# Antibody loops on a bacterial ferredoxin

The target, a bacterial ferredoxin: MDNDPFQSLVKKLKIKPGVKHIFLCADQRRAKCCSYEDGMKSWDYLKNRTAELVREEKINVLRTKANCLRFCFKGPIIVIYPDAVWYHSCTPVVIEKILERHIKQGKVVKEYEINLRFLGKK

The starting antibody Fv: VH: EVQLVESGGGLVQPGGSLRLSCAASGFTFSDYGMSWVRQAPGKGLEWVSVIYIKGNTKYADSVKGRFTISRHNSKNTLYLQMNSLRAEDTAVYYCARKPPILNVWGQGTTVTVSS VL: DIVMTQSPSFLSASVGDRVTITCRASQGIGKYGSAWYQQKPGKAPKLLIYAFSSLQSGVPSRFSGSGSGTEFTLTISSLQPEDFATYYCQQHKIGKGITFGQGTKLEIK

Co-folded model of the target and the binder:
């Protein structure tokens, strides 16, 4: 056991380079990308399913409820880092596809991927 | 086409042993968790066991200590080793893909435990 | 263990009817792993609905699901001859395993 409080938290959360971290827009004050209720249904689904992946399936993945990701269209919106992949229309069924294919199998769910053009990217 | 085909069922005496196999095809077997579910004659569905992609397992209390789930990813095969069989283990045994929501099922193999 | 109770256990209905089957969980838990299965005699179960109300690919749109708290429903909006079967709900919770309801047999009136 390290005496460093940060190392204790790193061990608790199982943070390692490359661990995937899912950010979902939910709990927003104004329903721009989706209704508050739809966003919270998706958050509740994501929270419980990622807990199952970690505890039952031993697949390490992190999750965060973000009030707004500034992508206020066709929500709920998810972004996954370090992959930098953005998803639209993230209902519970879409989240399940993302967890199964992207998180567990490493395969982007192209149907719901936001095709982003970045400066300096093909 | 995604397919699951069970085999190895049969008649066995109480206290005996049997190994079921489930052959998978049409998908990347190692990408999915797998489960066994059984159905006694005239009865409902009962979950038996699960093995996840990392190899960890869980069992229903009714079979814990007697049954062992395993998989051989290079052979695309799921197994259920059943020991110390009892009359109440008589059922059709299904293999199924992707616990906890079972989206593909085999047709089942029948295990009968009687004297 | 979490007990899943379906109601009704037995249902008689006519082609064209709207039917609803209800499933209740014995504990206050999230219902994110809820699912509904159809089973015809001599056949394996078939997944119909998952994640509350999500329709499995290839399942007709007359099937729908909903849920709130510990209660989940399956609705068939206009019953067809091929819909006469036994229906099972399913629930899972971390640490509690997978539990099925006892089944609802839907028969032709």
């Amino acid at each position: 056991m390290d005496n460093d409080p940060f190392q204790s938290l790193v061990k608790k959360l199982k943070i390692k380079p490359g661990v995937k971290h899912i950010f979902l827009c939910a709990d927003q004050r104004r329903a721009k990308c989706c209704s508050y209720e739809d966003g919270m249904k998706s958050w509740d689904y994501l929270k419980n399913r990622t807990a199952e992946l970690v505890r039952e399936e031993k697949i390490n993945v992190l999750r965060t409820k973000a009030n707004c990701l500034r992508f206020c269209f066709k929500g709920p919106i998810i972004v996954i880092y370090p992959d930098a992949v953005w998803y639209h229309s993230c209902t519970p069924v879409v989240i399940e596809k993302i967890l199964e294919r992207h998180i567990k199998q490493g395969k982007v769910v192209k149907e719901y991927e936001i095709n982003l053009r970045f400066l300096g990217k093909k | 086409e995604v397919q699951l085909v069970e085999s190895g069922g049969g008649l066995v005496q109480p206290g005996g042993s049997l190994r079921l196999s489930c052959a998978a095809s049409g998908f990347t077997f190692s990408d999915y968790g797998m489960s066994w579910v059984r159905q006694a004659p005239g009865k409902g569905l009962e979950w038996v066991s699960v093995i996840y992609i990392k190899g960890n397992t869980k069992y229903a209390d009714s079979v814990k200590g007697r049954f062992t789930i395993s998989r051989h990813n290079s052979k695309n095969t799921l197994y259920l080793q059943m020991n110390s069989l009892r009359a109440e283990d008589t059922a059709v045994y299904y293999c199924a893909r992707k616990p906890p929501i079972l989206n593909v099922w085999g047709q089942g193999t029948t295990v009968t435990v009687s004297s | 263990d979490i007990v899943m109770t379906q109601s009704p256990s037995f249902l008689s209905a006519s082609v064209g009817d709207r039917v609803t089957i209800t499933c209740r969980a014995s504990q206050g838990i999230g219902k994110y792993g809820s699912a509904w299965y159809q089973q015809k005699p001599g056949k394996a179960p078939k997944l119909l609905i998952y994640a509350f109300s999500s329709l499995q690919s290839g399942v007709p749109s007359r099937f729908s699901g909903s849920g709130s708290g510990t209660e989940f429903t399956l609705t068939i909006s206009s019953l067809q001859p091929e819909d006469f079967a036994t229906y099972y709900c399913q629930q899972h919770k971390i640490g509690k395993g997978i539990t099925f309801g006892q089944g609802t047999k839907l028969e032709i009136k």

The site spans helical stretches from Lys41 to Glu57 and from Pro92 to Gln105, plus loop residues Lys58 and Ile59. Binder residues carry H: (heavy) or L: (light), numbered sequentially along each chain; unprefixed residues belong to the target. Nobody has measured binding: every structure and outcome here is computed.

## The heavy-chain loops and Glu56

Problem 1. What would you expect from H:Asn56Leu, H:Pro99Arg and L:Ser54Thr?

Solution. Expect much weaker predicted binding, with no reliable pose. H:Asn56 hydrogen-bonds to the Glu56 backbone, which a leucine side chain cannot do. The other two positions only graze the target, so that bond is our suspect, though the trial cannot isolate it.

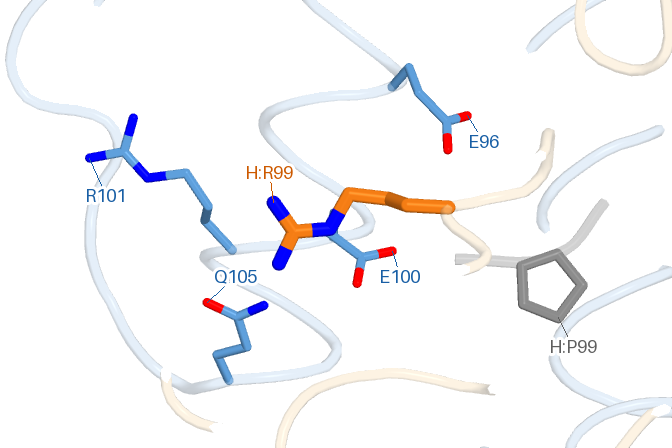
H:Pro99Arg laid onto the earlier pose near Glu96 and Glu100, with old side chains gray, new ones orange and target residues blue. Each close-up shows one of several predicted models, with close polar atoms joined by dashes; the description keeps to bonds found in a majority of the models.

Problem 2. Up, down or flat: how do H:Asn56Leu, H:Lys58Arg and L:Gly30Lys affect predicted binding?

Solution. Sharply down, and the model cannot place the binder. Arginine keeps the charge that pairs H:Lys58 with Glu56, and L:Gly30 has no steady contact. Suspicion again falls on the leucine.

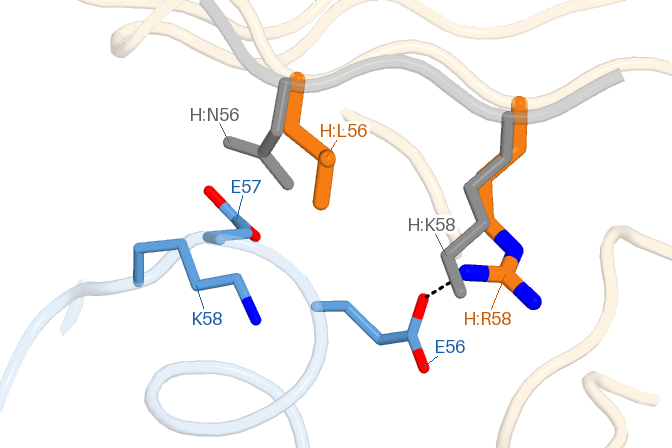
H:Asn56Leu and H:Lys58Arg beside Glu56, Glu57 and Lys58.

Problem 3. How do H:Ile53Met and L:Gly95Ile alter recognition?

Solution. Predicted recognition worsens greatly, leaving the pose uncertain. H:Ile53 rests against Ile59 and Lys104, while the L:Gly95 backbone hydrogen-bonds to Glu56. A branched side chain may distort that glycine's loop, or methionine may fit poorly.

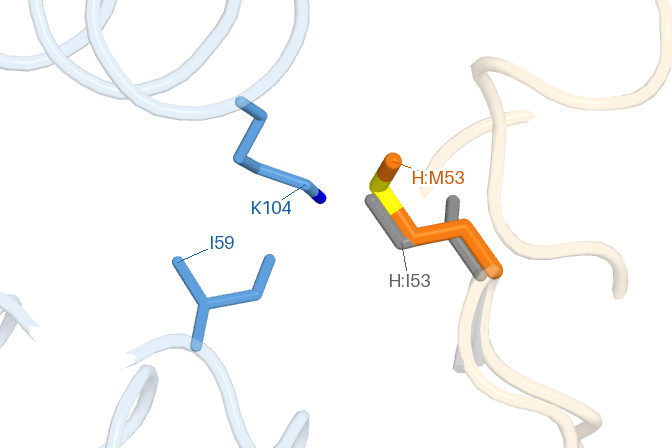
H:Ile53Met beside Ile59 and Lys104.

## The Gln105 rim and the supporting loops

Problem 4. In the model, do H:Asp31Tyr, H:Tyr52Arg, L:Tyr32Asp and L:Ile94Tyr tighten or loosen the complex?

Solution. They loosen it greatly, and no dependable pose emerges. The H:Asp31 salt bridge to Lys107 goes, and side chains lying against Glu56 and Glu57 (H:Tyr52), Tyr45 (L:Tyr32) and Glu52 (L:Ile94) all change. Any could be responsible.

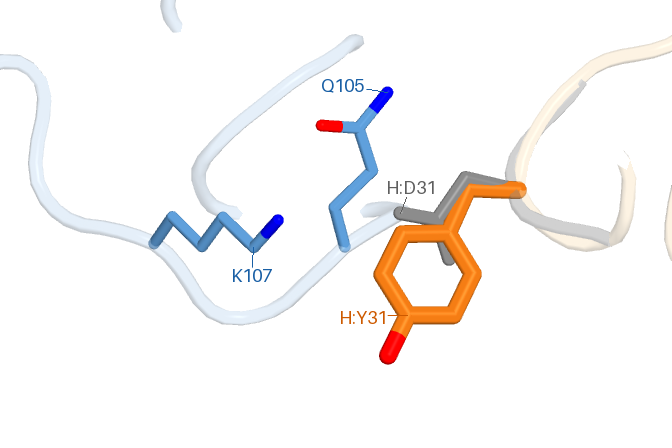
H:Asp31Tyr laid onto the earlier pose near Gln105 and Lys107.

Problem 5. What would you expect from H:Asp31Phe, H:Gly33Pro, H:Pro99Arg and L:Gly30Lys?

Solution. Expect stronger predicted binding; this becomes the running best. H:Arg99 forms a salt bridge with Glu100, where proline only brushed Glu57. H:Pro33 now meets Glu57, and H:Tyr32 gains a hydrogen bond to Glu100. H:Phe31 keeps touching Gln105, while L:Lys30 makes no steady contact. The gains plausibly outweigh the lost salt bridges to Lys107 and Glu56, but credit is shared.

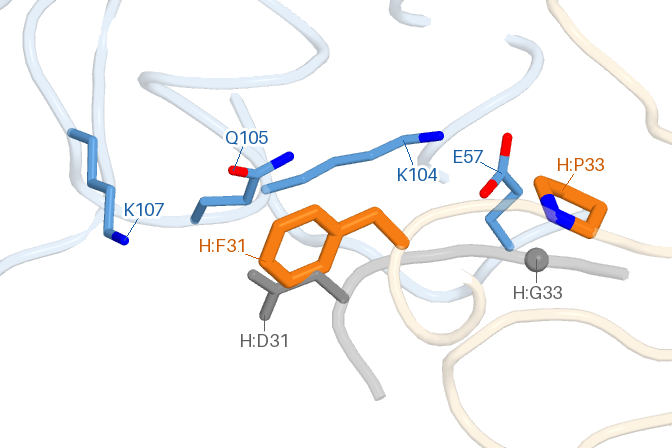
H:Asp31Phe and H:Gly33Pro with Glu57, Lys104, Gln105 and Lys107.

Problem 6. Up, down or flat: what do H:Lys58Arg, H:Ile101Ala and L:Ser34Leu do to predicted binding?

Solution. Up, and all three carry forward. None of these positions steadily touches the target, before or after. Yet L:Tyr32 gains contact with Arg49 and a hydrogen bond to Glu52, and H:Lys98 no longer crowds the like-charged Arg49. The mutations may act by repositioning the loops.

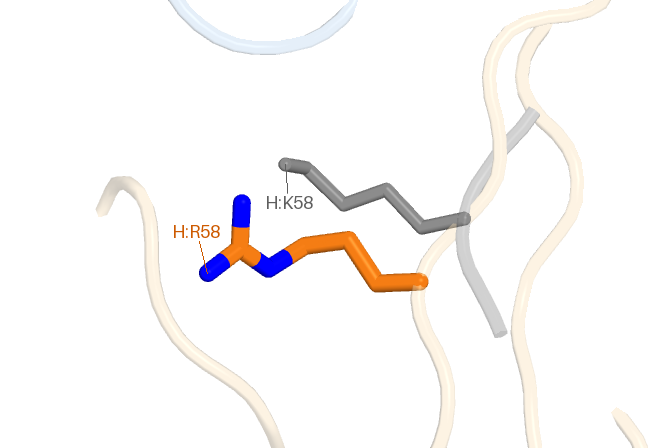
H:Lys58Arg, with no target residue close enough to draw.

## The helix face from Tyr45 to Glu56

Problem 7. How do H:Tyr32Arg, H:Ile53Pro, L:Tyr32Asp and L:Ile94Glu alter recognition?

Solution. Predicted recognition collapses, with no trustworthy pose. L:Tyr32 and L:Ile94 both lie against Glu52, so acids there probably meet repulsion. The H:Tyr32 hydrogen bond to Glu100 and H:Ile53 packing against Ile59 are also at stake.

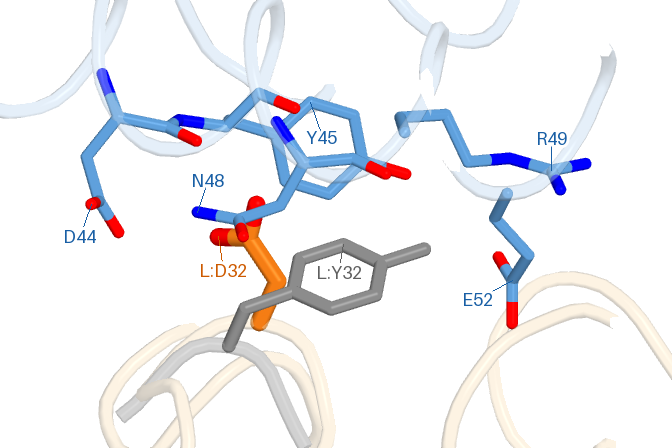
L:Tyr32Asp laid onto the earlier pose near Tyr45, Asn48, Arg49 and Glu52.

Problem 8. Do H:Lys54Arg, L:His92Phe, L:Ile94Lys and L:Lys96Leu tighten or loosen the modelled complex?

Solution. They loosen it severely, and the binder finds no settled position. Phenylalanine cannot reproduce the hydrogen bonds from L:His92 to Glu52 and Glu56, and lysine at L:94 would sit near positive Arg55. These seem likelier causes than changing H:Lys54, against Lys58, or L:Lys96, which skims Glu56.

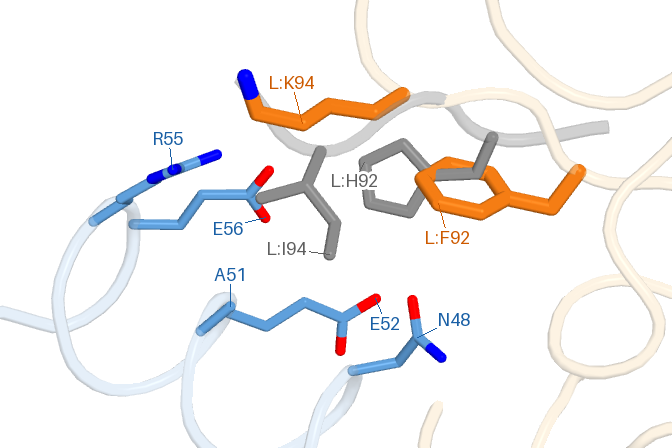
L:Ile94Lys and L:His92Phe with Asn48, Glu52, Arg55 and Glu56.

Problem 9. What would you expect from H:Asn56Arg, H:Lys98His and L:Tyr32Gln?

Solution. Expect far weaker predicted binding and an unresolved pose. Histidine, mostly neutral, is a poor substitute in the H:Lys98 salt bridges to Glu52 and Glu56. Glutamine lacks the broad ring of L:Tyr32, and arginine may be too long for the H:Asn56 backbone contact. We cannot separate these effects.

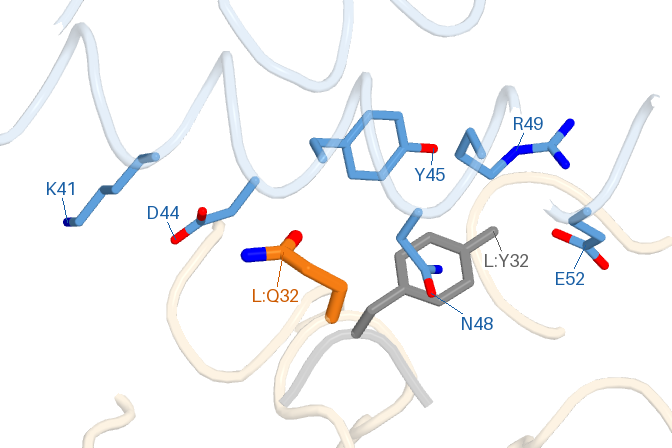
L:Tyr32Gln with Tyr45, Asn48, Arg49 and Glu52.

## The edges of the site

Problem 10. Up, down or flat: how do H:Phe31Asp, L:Phe52Ala and L:Ser54Thr affect predicted binding?

Solution. About flat, so the running best stays. H:Asp31 keeps the backbone hydrogen bond to Lys104 and hydrogen-bonds to Gln105 where phenylalanine packed, suggesting that either serves. L:52 stays out of steady contact and L:54 remains marginal.

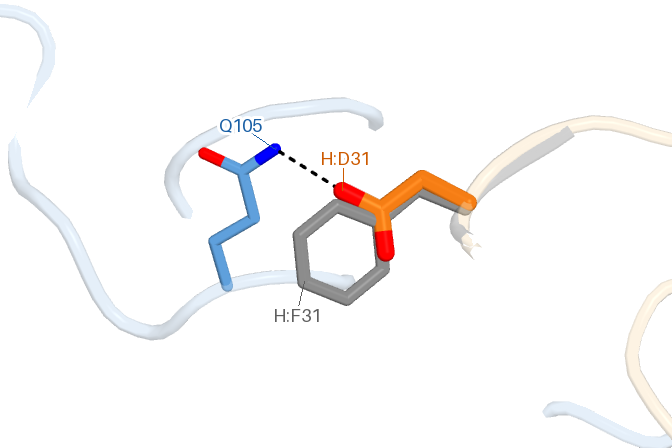
H:Phe31Asp beside Gln105.

Problem 11. How do L:Ser54Thr and L:Ile98Met alter recognition?

Solution. Predicted recognition improves, and both join the running best. L:Thr54 grazes Pro92 and Val93 where serine grazed Lys41 and Pro92, and L:98 has no steady contact either way. The contacts do not explain this gain.

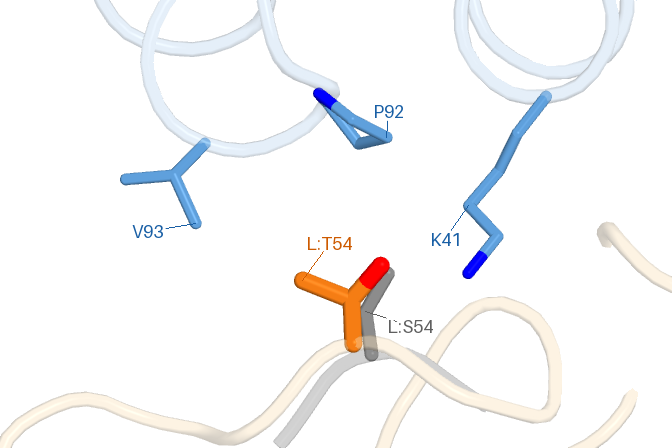
L:Ser54Thr near Lys41, Pro92 and Val93.

Problem 12. In the model, do H:Thr28Ser, H:Asn103Asp and L:Gly97Pro tighten or loosen the complex?

Solution. Neither, to speak of, and they are dropped. None steadily contacts the target. Small shifts elsewhere may cancel: H:Tyr52 gains a hydrogen bond to Glu56, while L:Ile94 leaves Asn48.

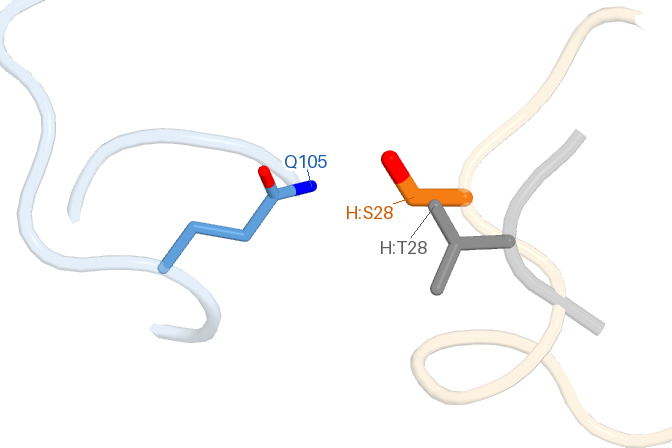
H:Thr28Ser near Gln105.

## Around Glu100 and Glu56

Problem 13. What would you expect from H:Lys54Gln, H:Arg99Tyr and L:Thr54Ile?

Solution. Expect weaker predicted binding; the running best stands. H:Tyr99 touches Glu96 and Glu100 but cannot form arginine's salt bridge. L:Ile54 settles against Tyr45 and Pro92, while neighbouring L:Ser53 loses its hydrogen bond to Lys41. H:Gln54 still meets Lys58. Added packing apparently fails to repay the polar losses.

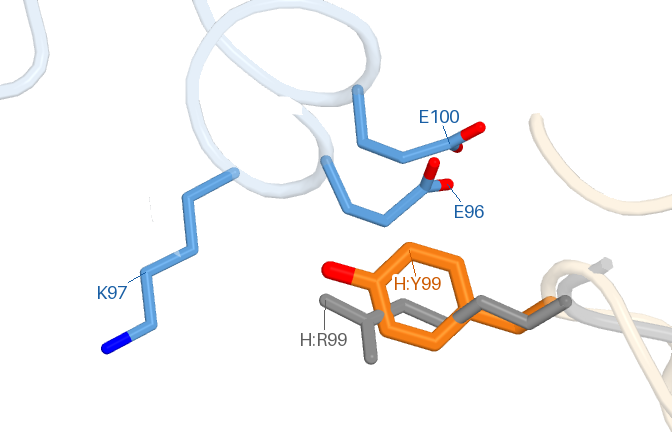
H:Arg99Tyr with Glu96, Lys97 and Glu100.

Problem 14. Up, down or flat: what do H:Asn56Leu and L:Lys93Gln do to predicted binding?

Solution. Down, so neither is kept. H:Asn56 hydrogen-bonds to the backbone and side chain of Glu56, whereas leucine merely brushes it. H:Arg58 also loses the salt bridge it makes to Glu56 in the running best, and new Glu56 bonds from H:Tyr52 and H:Lys98 seem not to compensate. L:Gln93 makes only glancing contact. Every variant with this leucine fares worse, though none tests it alone.

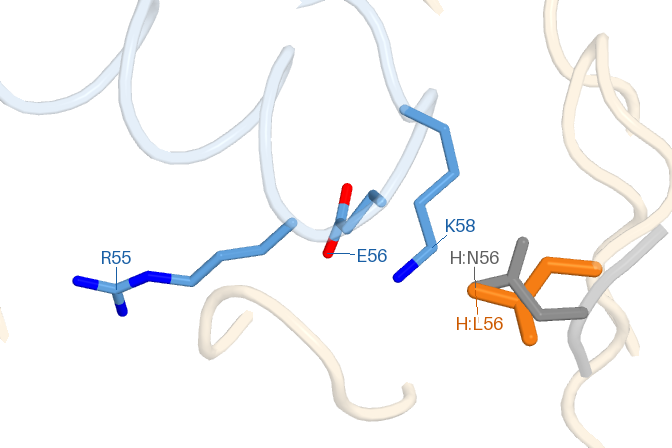
H:Asn56Leu with Arg55, Glu56 and Lys58.

## The whole interface

The best design comes from trial 11 and is predicted to bind far better than the start, with a confidently modelled interface. It carries H:Asp31Phe, H:Gly33Pro, H:Lys58Arg, H:Pro99Arg, H:Ile101Ala, L:Gly30Lys, L:Ser34Leu, L:Ser54Thr and L:Ile98Met.

Its sequence: VH: EVQLVESGGGLVQPGGSLRLSCAASGFTFSFYPMSWVRQAPGKGLEWVSVIYIKGNTRYADSVKGRFTISRHNSKNTLYLQMNSLRAEDTAVYYCARKRPALNVWGQGTTVTVSS VL: DIVMTQSPSFLSASVGDRVTITCRASQGIKKYGLAWYQQKPGKAPKLLIYAFSTLQSGVPSRFSGSGSGTEFTLTISSLQPEDFATYYCQQHKIGKGMTFGQGTKLEIK

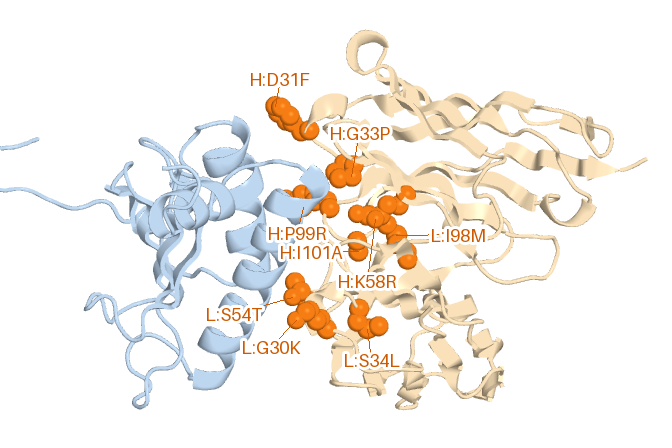
The final complex, target pale blue and binder pale orange, with side chains that differ from the start as orange spheres.

So what does this target want? The predictions favor positive charges and hydrogen-bond donors facing its glutamates: H:Lys98, L:His92 and L:Tyr32 at Glu52; H:Asn56, H:Arg58 and the L:Gly95 backbone at Glu56; H:Arg99 and H:Tyr32 at Glu100. Around these, they favor keeping the L:Tyr32 ring against Tyr45 and Arg49, and nonpolar packing from L:Ile94 near Arg55 and from H:Pro33 and H:Ile53 at Glu57. H:31 appears more forgiving.

They disfavor acids at L:32 and L:94, bulk at L:95, and trading polar partners for nonpolar or aromatic ones at H:56, H:99 and L:92. Because these mutations all came in groups, each preference remains an inference.